# Mutating an antibody against a bacterial nucleotidyltransferase substrate binding protein

The target, a bacterial nucleotidyltransferase substrate binding protein or one domain of it: MEYDLYRSAVIKEFEIILEQSGKLLKKILLPYFHSKKAVDRLVFKDIFRYAGQHGLLNIEEVERWLNYRDNRNITAHDYGFDLAEHTIPLIPLFIEDVNKLIMVINNESQG

The starting binder, an antibody Fv: VH: EVQLEQSGAELMKPGASVKISCKATGYTFTDYWMEWIKQRPGHSLEWIGEIAIARGKAYYNEKVKGKVTFTADASSNTAYMQLSSLTSEDSAVYYCARNSSNGNYWGQGTTLTVSS VL: DIELTQSPATLSVTPGDSVSLSCRASQSVTQVLHWYQQKSHESPRLLIKYTSTLLSGIPSRFSGSGSGTDFTLSINSVETEDFGVYFCQQRYKYPYTFGGGTKLDIK

Computed backbone of the complex, before any changes:
Amino acid sequence: MEYDLYRSAVIKEFEIILEQSGKLLKKILLPYFHSKKAVDRLVFKDIFRYAGQHGLLNIEEVERWLNYRDNRNITAHDYGFDLAEHTIPLIPLFIEDVNKLIMVINNESQG
Amino acid sequence: EVQLEQSGAELMKPGASVKISCKATGYTFTDYWMEWIKQRPGHSLEWIGEIAIARGKAYYNEKVKGKVTFTADASSNTAYMQLSSLTSEDSAVYYCARNSSNGNYWGQGTTLTVSS
Amino acid sequence: DIELTQSPATLSVTPGDSVSLSCRASQSVTQVLHWYQQKSHESPRLLIKYTSTLLSGIPSRFSGSGSGTDFTLSINSVETEDFGVYFCQQRYKYPYTFGGGTKLDIK
């Protein structure tokens, strides 16, 4: 019971942070596009691919962010007791990637 | 295979500047960032910072601000670290490294000795 | 900066002994804590990433545990090739600090 509540909270935080990361990075990508409309149409994975193309992330970070998106989709469609099994092992790596992304975004906003 | 080859040992006088190189082979240089780490004799490792190669954007440990400059030349697959206003406290082995989830690759180290 | 304190500074053992090396962080680093081995005149080698994940090619006698501020590297049945200095590193927050190291010596 207590373990299951903990896992559910971790999964929920993972999904929220993942979505917010995409939204924040979208704002940083605006200067690389003709219009806000072009940026607004970017799907999640393309946000991160363009970030990599412009050197905001290295290629392995991009691949990990795409993988996080895939794991979010699995978690959203899987209602079984093993819902978290693909996501929980990624959490330490995800935390590192999020913290680095925030640092990069903060540097772009000030510059 | 990934290899990081650093320039040779340097013997410098206080007040001078030095530029250490790190040539990367075995991967697409601009796809990754490059880190720099300092190790003084008998001391732990000190993370100096890293450079996003594709953008030429460097991120430094605040403790070395003004001492260190990172650059990179994509045409030669080489990253550089310049140290200025050298003192005896800059005497150390300096490593370049490419840290990734698939592997952690270090150069062989460049020994810098600052002596009057 | 997040300070990492390693203990003991030196650990003297006989091959075949089992040992534990401690790394304590001044604030939580979650599980974003890595372990390196450095032998004399060599570059550091990453052994364990994210507290407990062994890199490919690292013997299974090495293991890592912990979370938050307290972390342990364990070596079951130390072999002569294991002697050297062990460093922890956090990559949770810039700057990515290292601990002071633990030297594993033959007794």

The site is mostly helical. The heavy chain covers the target's Gly55–Asn58 loop and the adjoining Ile59 and Glu60. The light chain lies along target Pro92, Ile95, Glu96 and Asn99, and both chains reach the stretch from Lys100 to Glu108. Numbering runs sequentially along each chain and follows no antibody scheme.

All structures and binding effects here come from computer prediction, not from the bench.

## 1. Light-chain p.Tyr92Asn

Light-chain Tyr92, in CDR-L3, rests on target Ile95, and its backbone hydrogen-bonds to target Asn99. Mutating it to asparagine is expected to lower affinity sharply from the starting level. The mutant has no reliable modelled pose, but a small polar amide is probably poor cover for the greasy isoleucine.

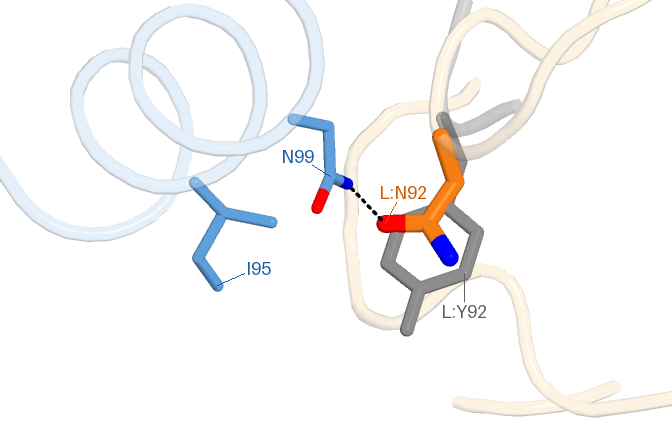
Light-chain p.Tyr92Asn beside target Ile95 and Asn99, with the old side chain gray, the new one orange and target residues blue. The close-ups each come from a single predicted structure, whose polar contacts are dashed; the discussion ignores those that don't recur across predictions.

## 2. Heavy-chain p.Asn99His

Heavy-chain Asn99, in CDR-H3, only grazes target Glu96. Once it becomes histidine, the binder is predicted to grip more tightly, making this the best design so far. The histidine also just brushes Glu96, so the contacts do not explain the gain.

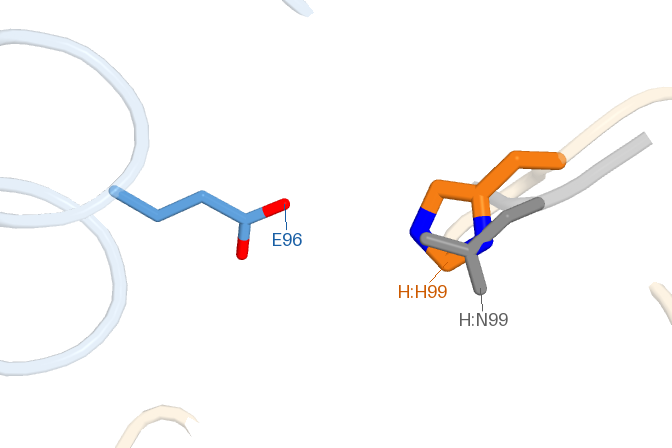
Heavy-chain p.Asn99His near target Glu96.

## 3. Heavy-chain p.Trp33Gln

Heavy-chain Trp33, in CDR-H1, lies against target Asn58, Lys100 and Val104 and hydrogen-bonds to the backbone of Gly55. The predicted effect of p.Trp33Gln is much weaker binding than in the best design so far. No dependable pose emerges. Glutamine can donate a hydrogen bond, but presumably cannot replace a broad ring bridging the target's loop and helix.

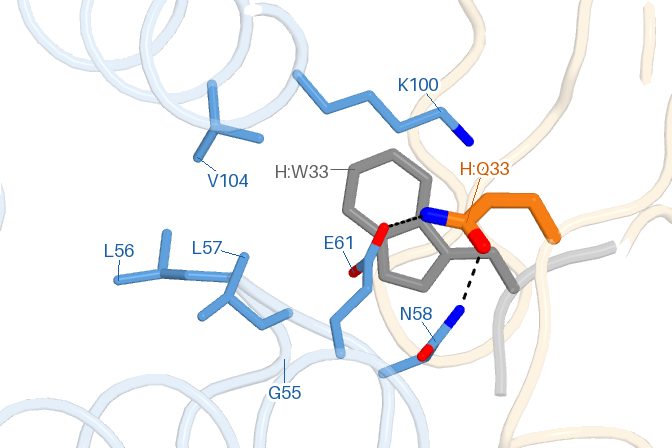
Heavy-chain p.Trp33Gln among target Gly55, Asn58, Lys100 and Val104.

## 4. Light-chain p.Tyr92Trp

Here light-chain Tyr92, with its Ile95 packing and backbone bond to target Asn99, becomes a larger aromatic. The mutation is predicted to hinder binding severely. The model cannot place the mutant with confidence. Nonpolar surface alone seems insufficient, and the double ring may be too bulky.

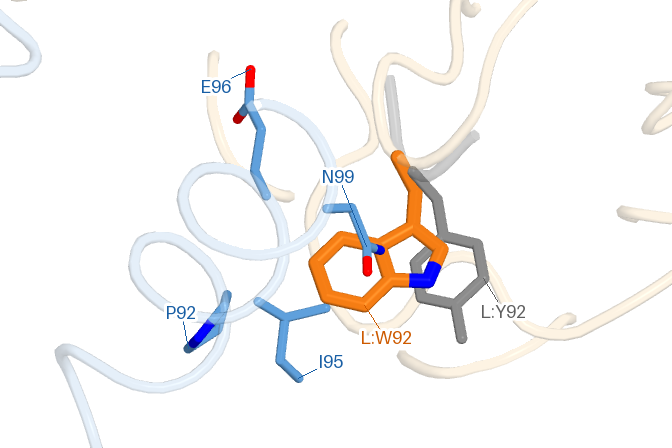
Light-chain p.Tyr92Trp overlaid on the earlier pose, near target Pro92, Ile95, Glu96 and Asn99.

## 5. Heavy-chain p.Tyr32Val + light-chain p.Val32Lys + p.Tyr50Lys + p.Tyr94Ile

Heavy-chain Tyr32 contacts target Asn58, Ile59 and Glu60. Light-chain Val32 touches Ile95 and Glu96, Tyr50 covers Pro92 and Leu93 and hydrogen-bonds to Glu96, and Tyr94 meets Met103. Together, the mutations greatly destabilize the modelled complex, leaving no credible pose. Lysines might seem to suit Glu96, but the lost ring packing may outweigh any attraction. No single mutation can be blamed.

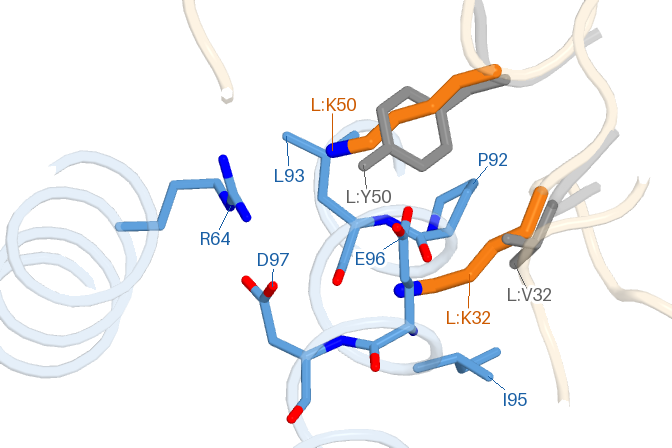
Light-chain p.Val32Lys + p.Tyr50Lys overlaid on the earlier pose, near target Pro92, Leu93, Ile95 and Glu96.

## 6. Heavy-chain p.Trp33Leu

Leucine replaces heavy-chain Trp33, the ring spanning target Gly55, Asn58, Lys100 and Val104. In silico, this looks like a major downgrade, and the pose is uncertain. With both a polar and a greasy substitute faring badly, the position probably needs tryptophan's size and flat shape.

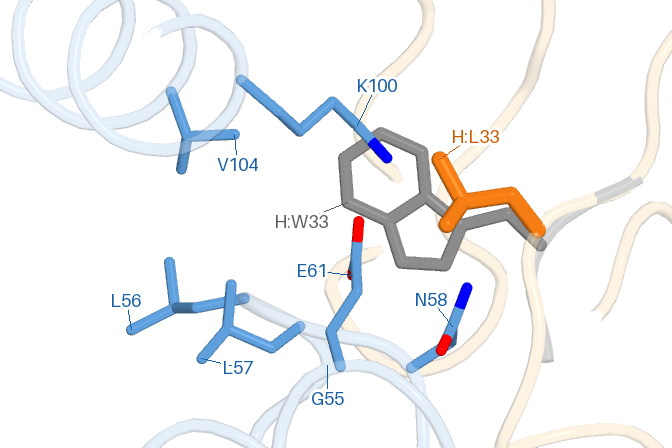
Heavy-chain p.Trp33Leu overlaid on the earlier pose, among target Gly55, Asn58, Lys100 and Val104.

## 7. Heavy-chain p.Tyr32Phe

This mutation removes only the hydroxyl from heavy-chain Tyr32, which sits against target Asn58, Ile59 and Glu60. It is expected to lower affinity. Phenylalanine keeps the Ile59 contact but loses its polar neighbors. The hydroxyl, which bonded to Glu60 in the starting model, likely suits this partly polar patch.

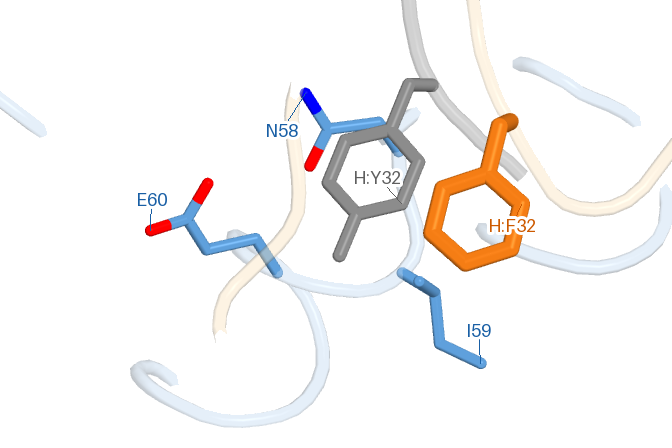
Heavy-chain p.Tyr32Phe beside target Asn58, Ile59 and Glu60.

## 8. Light-chain p.Tyr50Asp

Light-chain Tyr50, in CDR-L2, lies over target Pro92 and Leu93 and hydrogen-bonds to Glu96. With aspartate there, the binder is predicted to grip far more loosely. The new carboxylate sits close to Glu96, and light-chain Thr30 loses touch with Ile95. Charge repulsion probably compounds the loss of the ring.

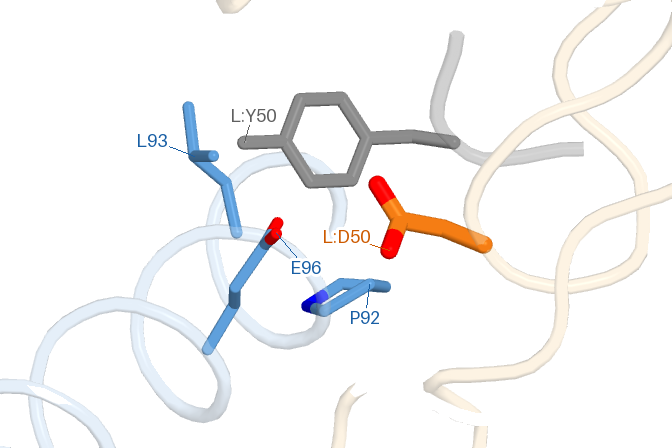
Light-chain p.Tyr50Asp beside target Pro92, Leu93 and Glu96.

## 9. Light-chain p.Tyr92Glu

Glutamate takes the place of light-chain Tyr92, next to target Ile95 and Asn99. The expected effect is that binding gets much weaker. There is no trustworthy pose to inspect, though a charge would be costly to bury against isoleucine, especially with target Glu96 nearby.

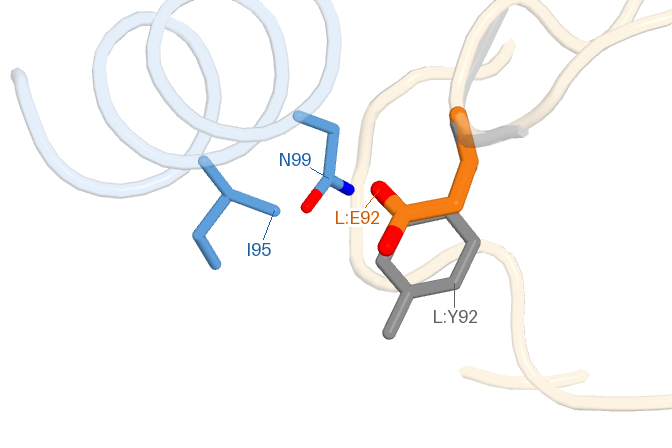
Light-chain p.Tyr92Glu overlaid on the earlier pose, near target Ile95 and Asn99.

## 10. Heavy-chain p.His99Arg + p.Ser101Leu + light-chain p.Gln31Leu + p.Tyr92Leu

Heavy-chain His99 skims target Glu96, and Ser101 hydrogen-bonds to Glu60. Light-chain Gln31 touches Pro92, while Tyr92 meets Ile95 and Asn99. This combination is predicted to hinder binding.

Heavy-chain Arg99 reaches target Asn58 and forms a salt bridge with Glu60, and Trp33 picks up Leu57. However, heavy-chain Leu101 and light-chain Leu31 make no lasting contact, and light-chain Leu92 shifts to Glu96. Light-chain Thr30 and Val32 leave Ile95, and heavy-chain Glu50 loses its salt bridge to Lys100. The new ion pair apparently cannot offset these losses, though individual effects cannot be separated.

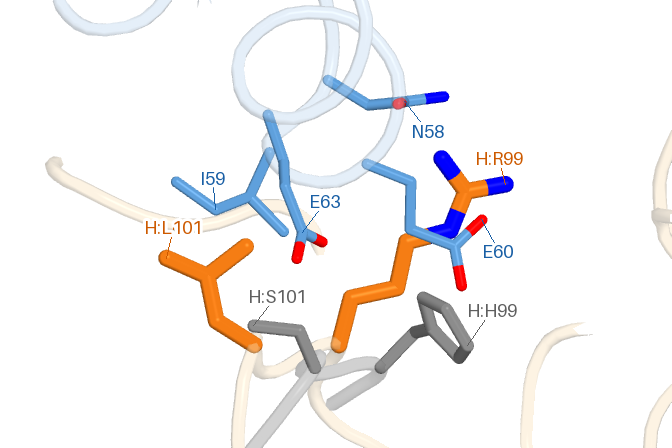
Heavy-chain p.His99Arg + p.Ser101Leu near target Asn58, Ile59 and Glu60, with the old binder overlaid on the new pose.

## 11. Heavy-chain p.Tyr59Phe + p.Ser100Gly + light-chain p.Val32Ser + p.Tyr50Asn

Heavy-chain Tyr59 leans on target Met103 and Asn107, and Ser100 hydrogen-bonds to Glu60. Light-chain Val32 and Tyr50 together cover Pro92, Leu93, Ile95 and Glu96. The set strongly destabilizes the predicted complex, and no convincing pose remains. Each mutation removes a hydroxyl or packing surface, so the damage may be shared.

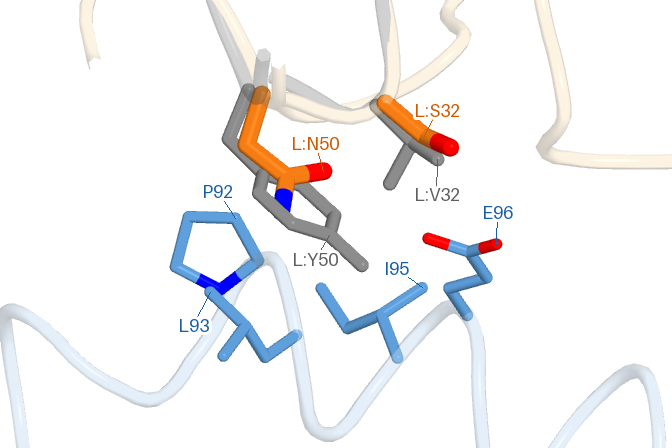
Light-chain p.Val32Ser + p.Tyr50Asn overlaid on the earlier pose, near target Pro92, Leu93, Ile95 and Glu96.

## 12. Heavy-chain p.Asp31Lys

Heavy-chain Asp31, in CDR-H1, touches target Ile59, and their backbones share a hydrogen bond. Checked in silico, p.Asp31Lys looks like an upgrade, and it joins His99 in the best design so far. Lysine keeps the same contacts. The gain may come from reversing a negative charge near the target's acidic Glu60 and Glu61, although no new salt bridge to the lysine appears.

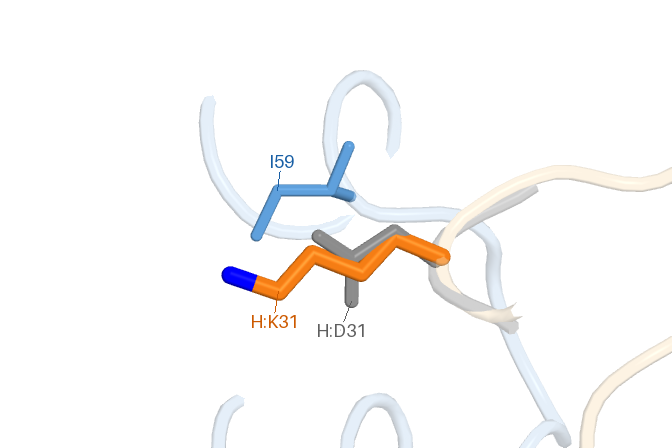
Heavy-chain p.Asp31Lys beside target Ile59.

## 13. Heavy-chain p.Ser100His

Heavy-chain Ser100, in CDR-H3, hydrogen-bonds to target Glu60. Histidine here is expected to lower affinity. It loses that bond and only brushes Ile59, while heavy-chain Tyr32 and Arg98 lose their packing and salt bridge, respectively, with Glu60. The larger ring seems to disrupt the whole cluster around this glutamate.

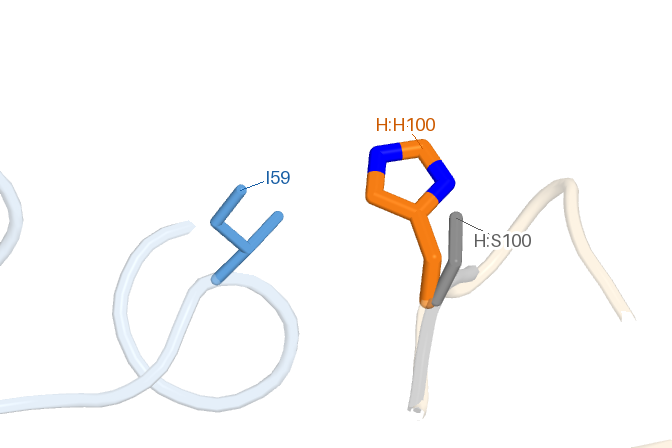
Heavy-chain p.Ser100His near target Ile59, with the old binder overlaid on the new pose.

## 14. Light-chain p.Tyr96Ser

Light-chain Tyr96, in CDR-L3, makes only glancing contact with target Lys100. With serine there, the binder is predicted to grip about as tightly as the best design so far, and the mutation is not kept. Serine has no steady contact, but light-chain His34 and Arg91 gain contacts with Glu96, and Tyr94 with Lys100. These may compensate for a ring that contributed little.

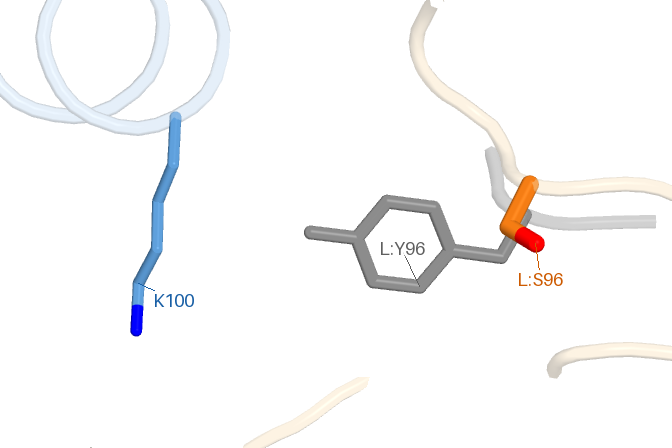
Light-chain p.Tyr96Ser near target Lys100.

## 15. Heavy-chain p.Asn102Pro + p.Gly103Ser + light-chain p.Thr30Val + p.Tyr92Leu

Heavy-chain Asn102 and Gly103 have no regular contact with the target. Light-chain Thr30 and Tyr92 both touch Ile95, and Tyr92's backbone bonds to target Asn99. The predicted effect of these mutations is stronger binding, and all are kept.

Light-chain Val30 and Leu92 preserve those contacts, offering Ile95 branched, nonpolar partners. Heavy-chain Pro102 and Ser103 stay off the target but may stiffen CDR-H3. Heavy-chain His99 now meets Lys100, and Ser101 trades its backbone bond with Glu60 for a hydrogen bond to Arg64. In the light chain, Val32 takes over Pro92 from Tyr50, and Arg91 loses its salt bridge to Glu96. No mutation earns the credit alone, and Leu92 also appeared in the less favorable mutant 10.

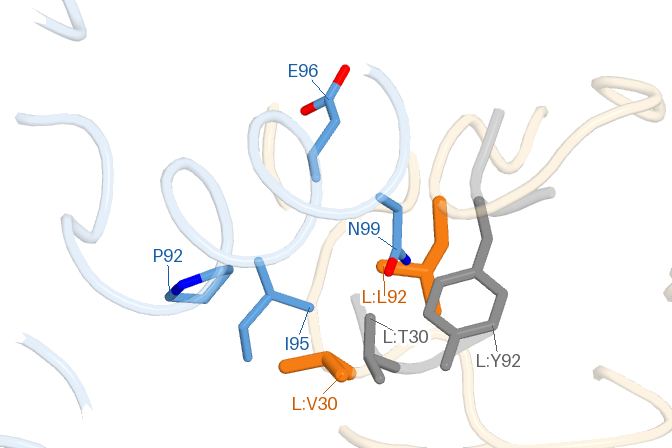
Light-chain p.Thr30Val + p.Tyr92Leu near target Pro92, Ile95, Glu96 and Asn99.

## The resulting design

Mutant 15 is the best overall, with a confidently modelled interface and predicted binding far better than at the start. It carries heavy-chain p.Asp31Lys + p.Asn99His + p.Asn102Pro + p.Gly103Ser and light-chain p.Thr30Val + p.Tyr92Leu.

Its sequence: VH: EVQLEQSGAELMKPGASVKISCKATGYTFTKYWMEWIKQRPGHSLEWIGEIAIARGKAYYNEKVKGKVTFTADASSNTAYMQLSSLTSEDSAVYYCARHSSPSNYWGQGTTLTVSS VL: DIELTQSPATLSVTPGDSVSLSCRASQSVVQVLHWYQQKSHESPRLLIKYTSTLLSGIPSRFSGSGSGTDFTLSINSVETEDFGVYFCQQRLKYPYTFGGGTKLDIK

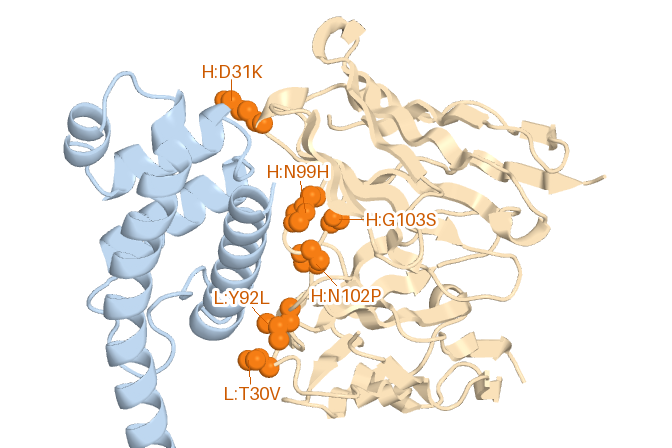
The final complex, with the target pale blue, the binder pale orange and side chains that differ from the start as orange spheres.

## What this target wants

In the heavy chain, the predictions favor tryptophan at 33, spanning target Asn58, Lys100 and Val104. Around target Glu60 they favor hydrogen-bond donors that fit: Tyr32 with its hydroxyl, a small Ser100 and Arg98. Lysine beats aspartate at 31, and histidine beats asparagine at 99. Heavy-chain Arg55 pairs with target Glu108, and heavy-chain Tyr59 and light-chain Tyr94 cover Met103, though none of these was tested alone.

In the light chain, the predictions favor Tyr50, which both packs on target Leu93 and bonds to Glu96. Target Ile95 appears to prefer nonpolar partners of moderate size, such as tyrosine or, in suitable company, leucine at 92 with valine at 30. Light-chain 96 tolerates serine.

The predictions argue against shrinking heavy-chain Trp33, enlarging heavy-chain Ser100, placing an acid near target Glu96, and putting asparagine, glutamate or tryptophan at light-chain 92.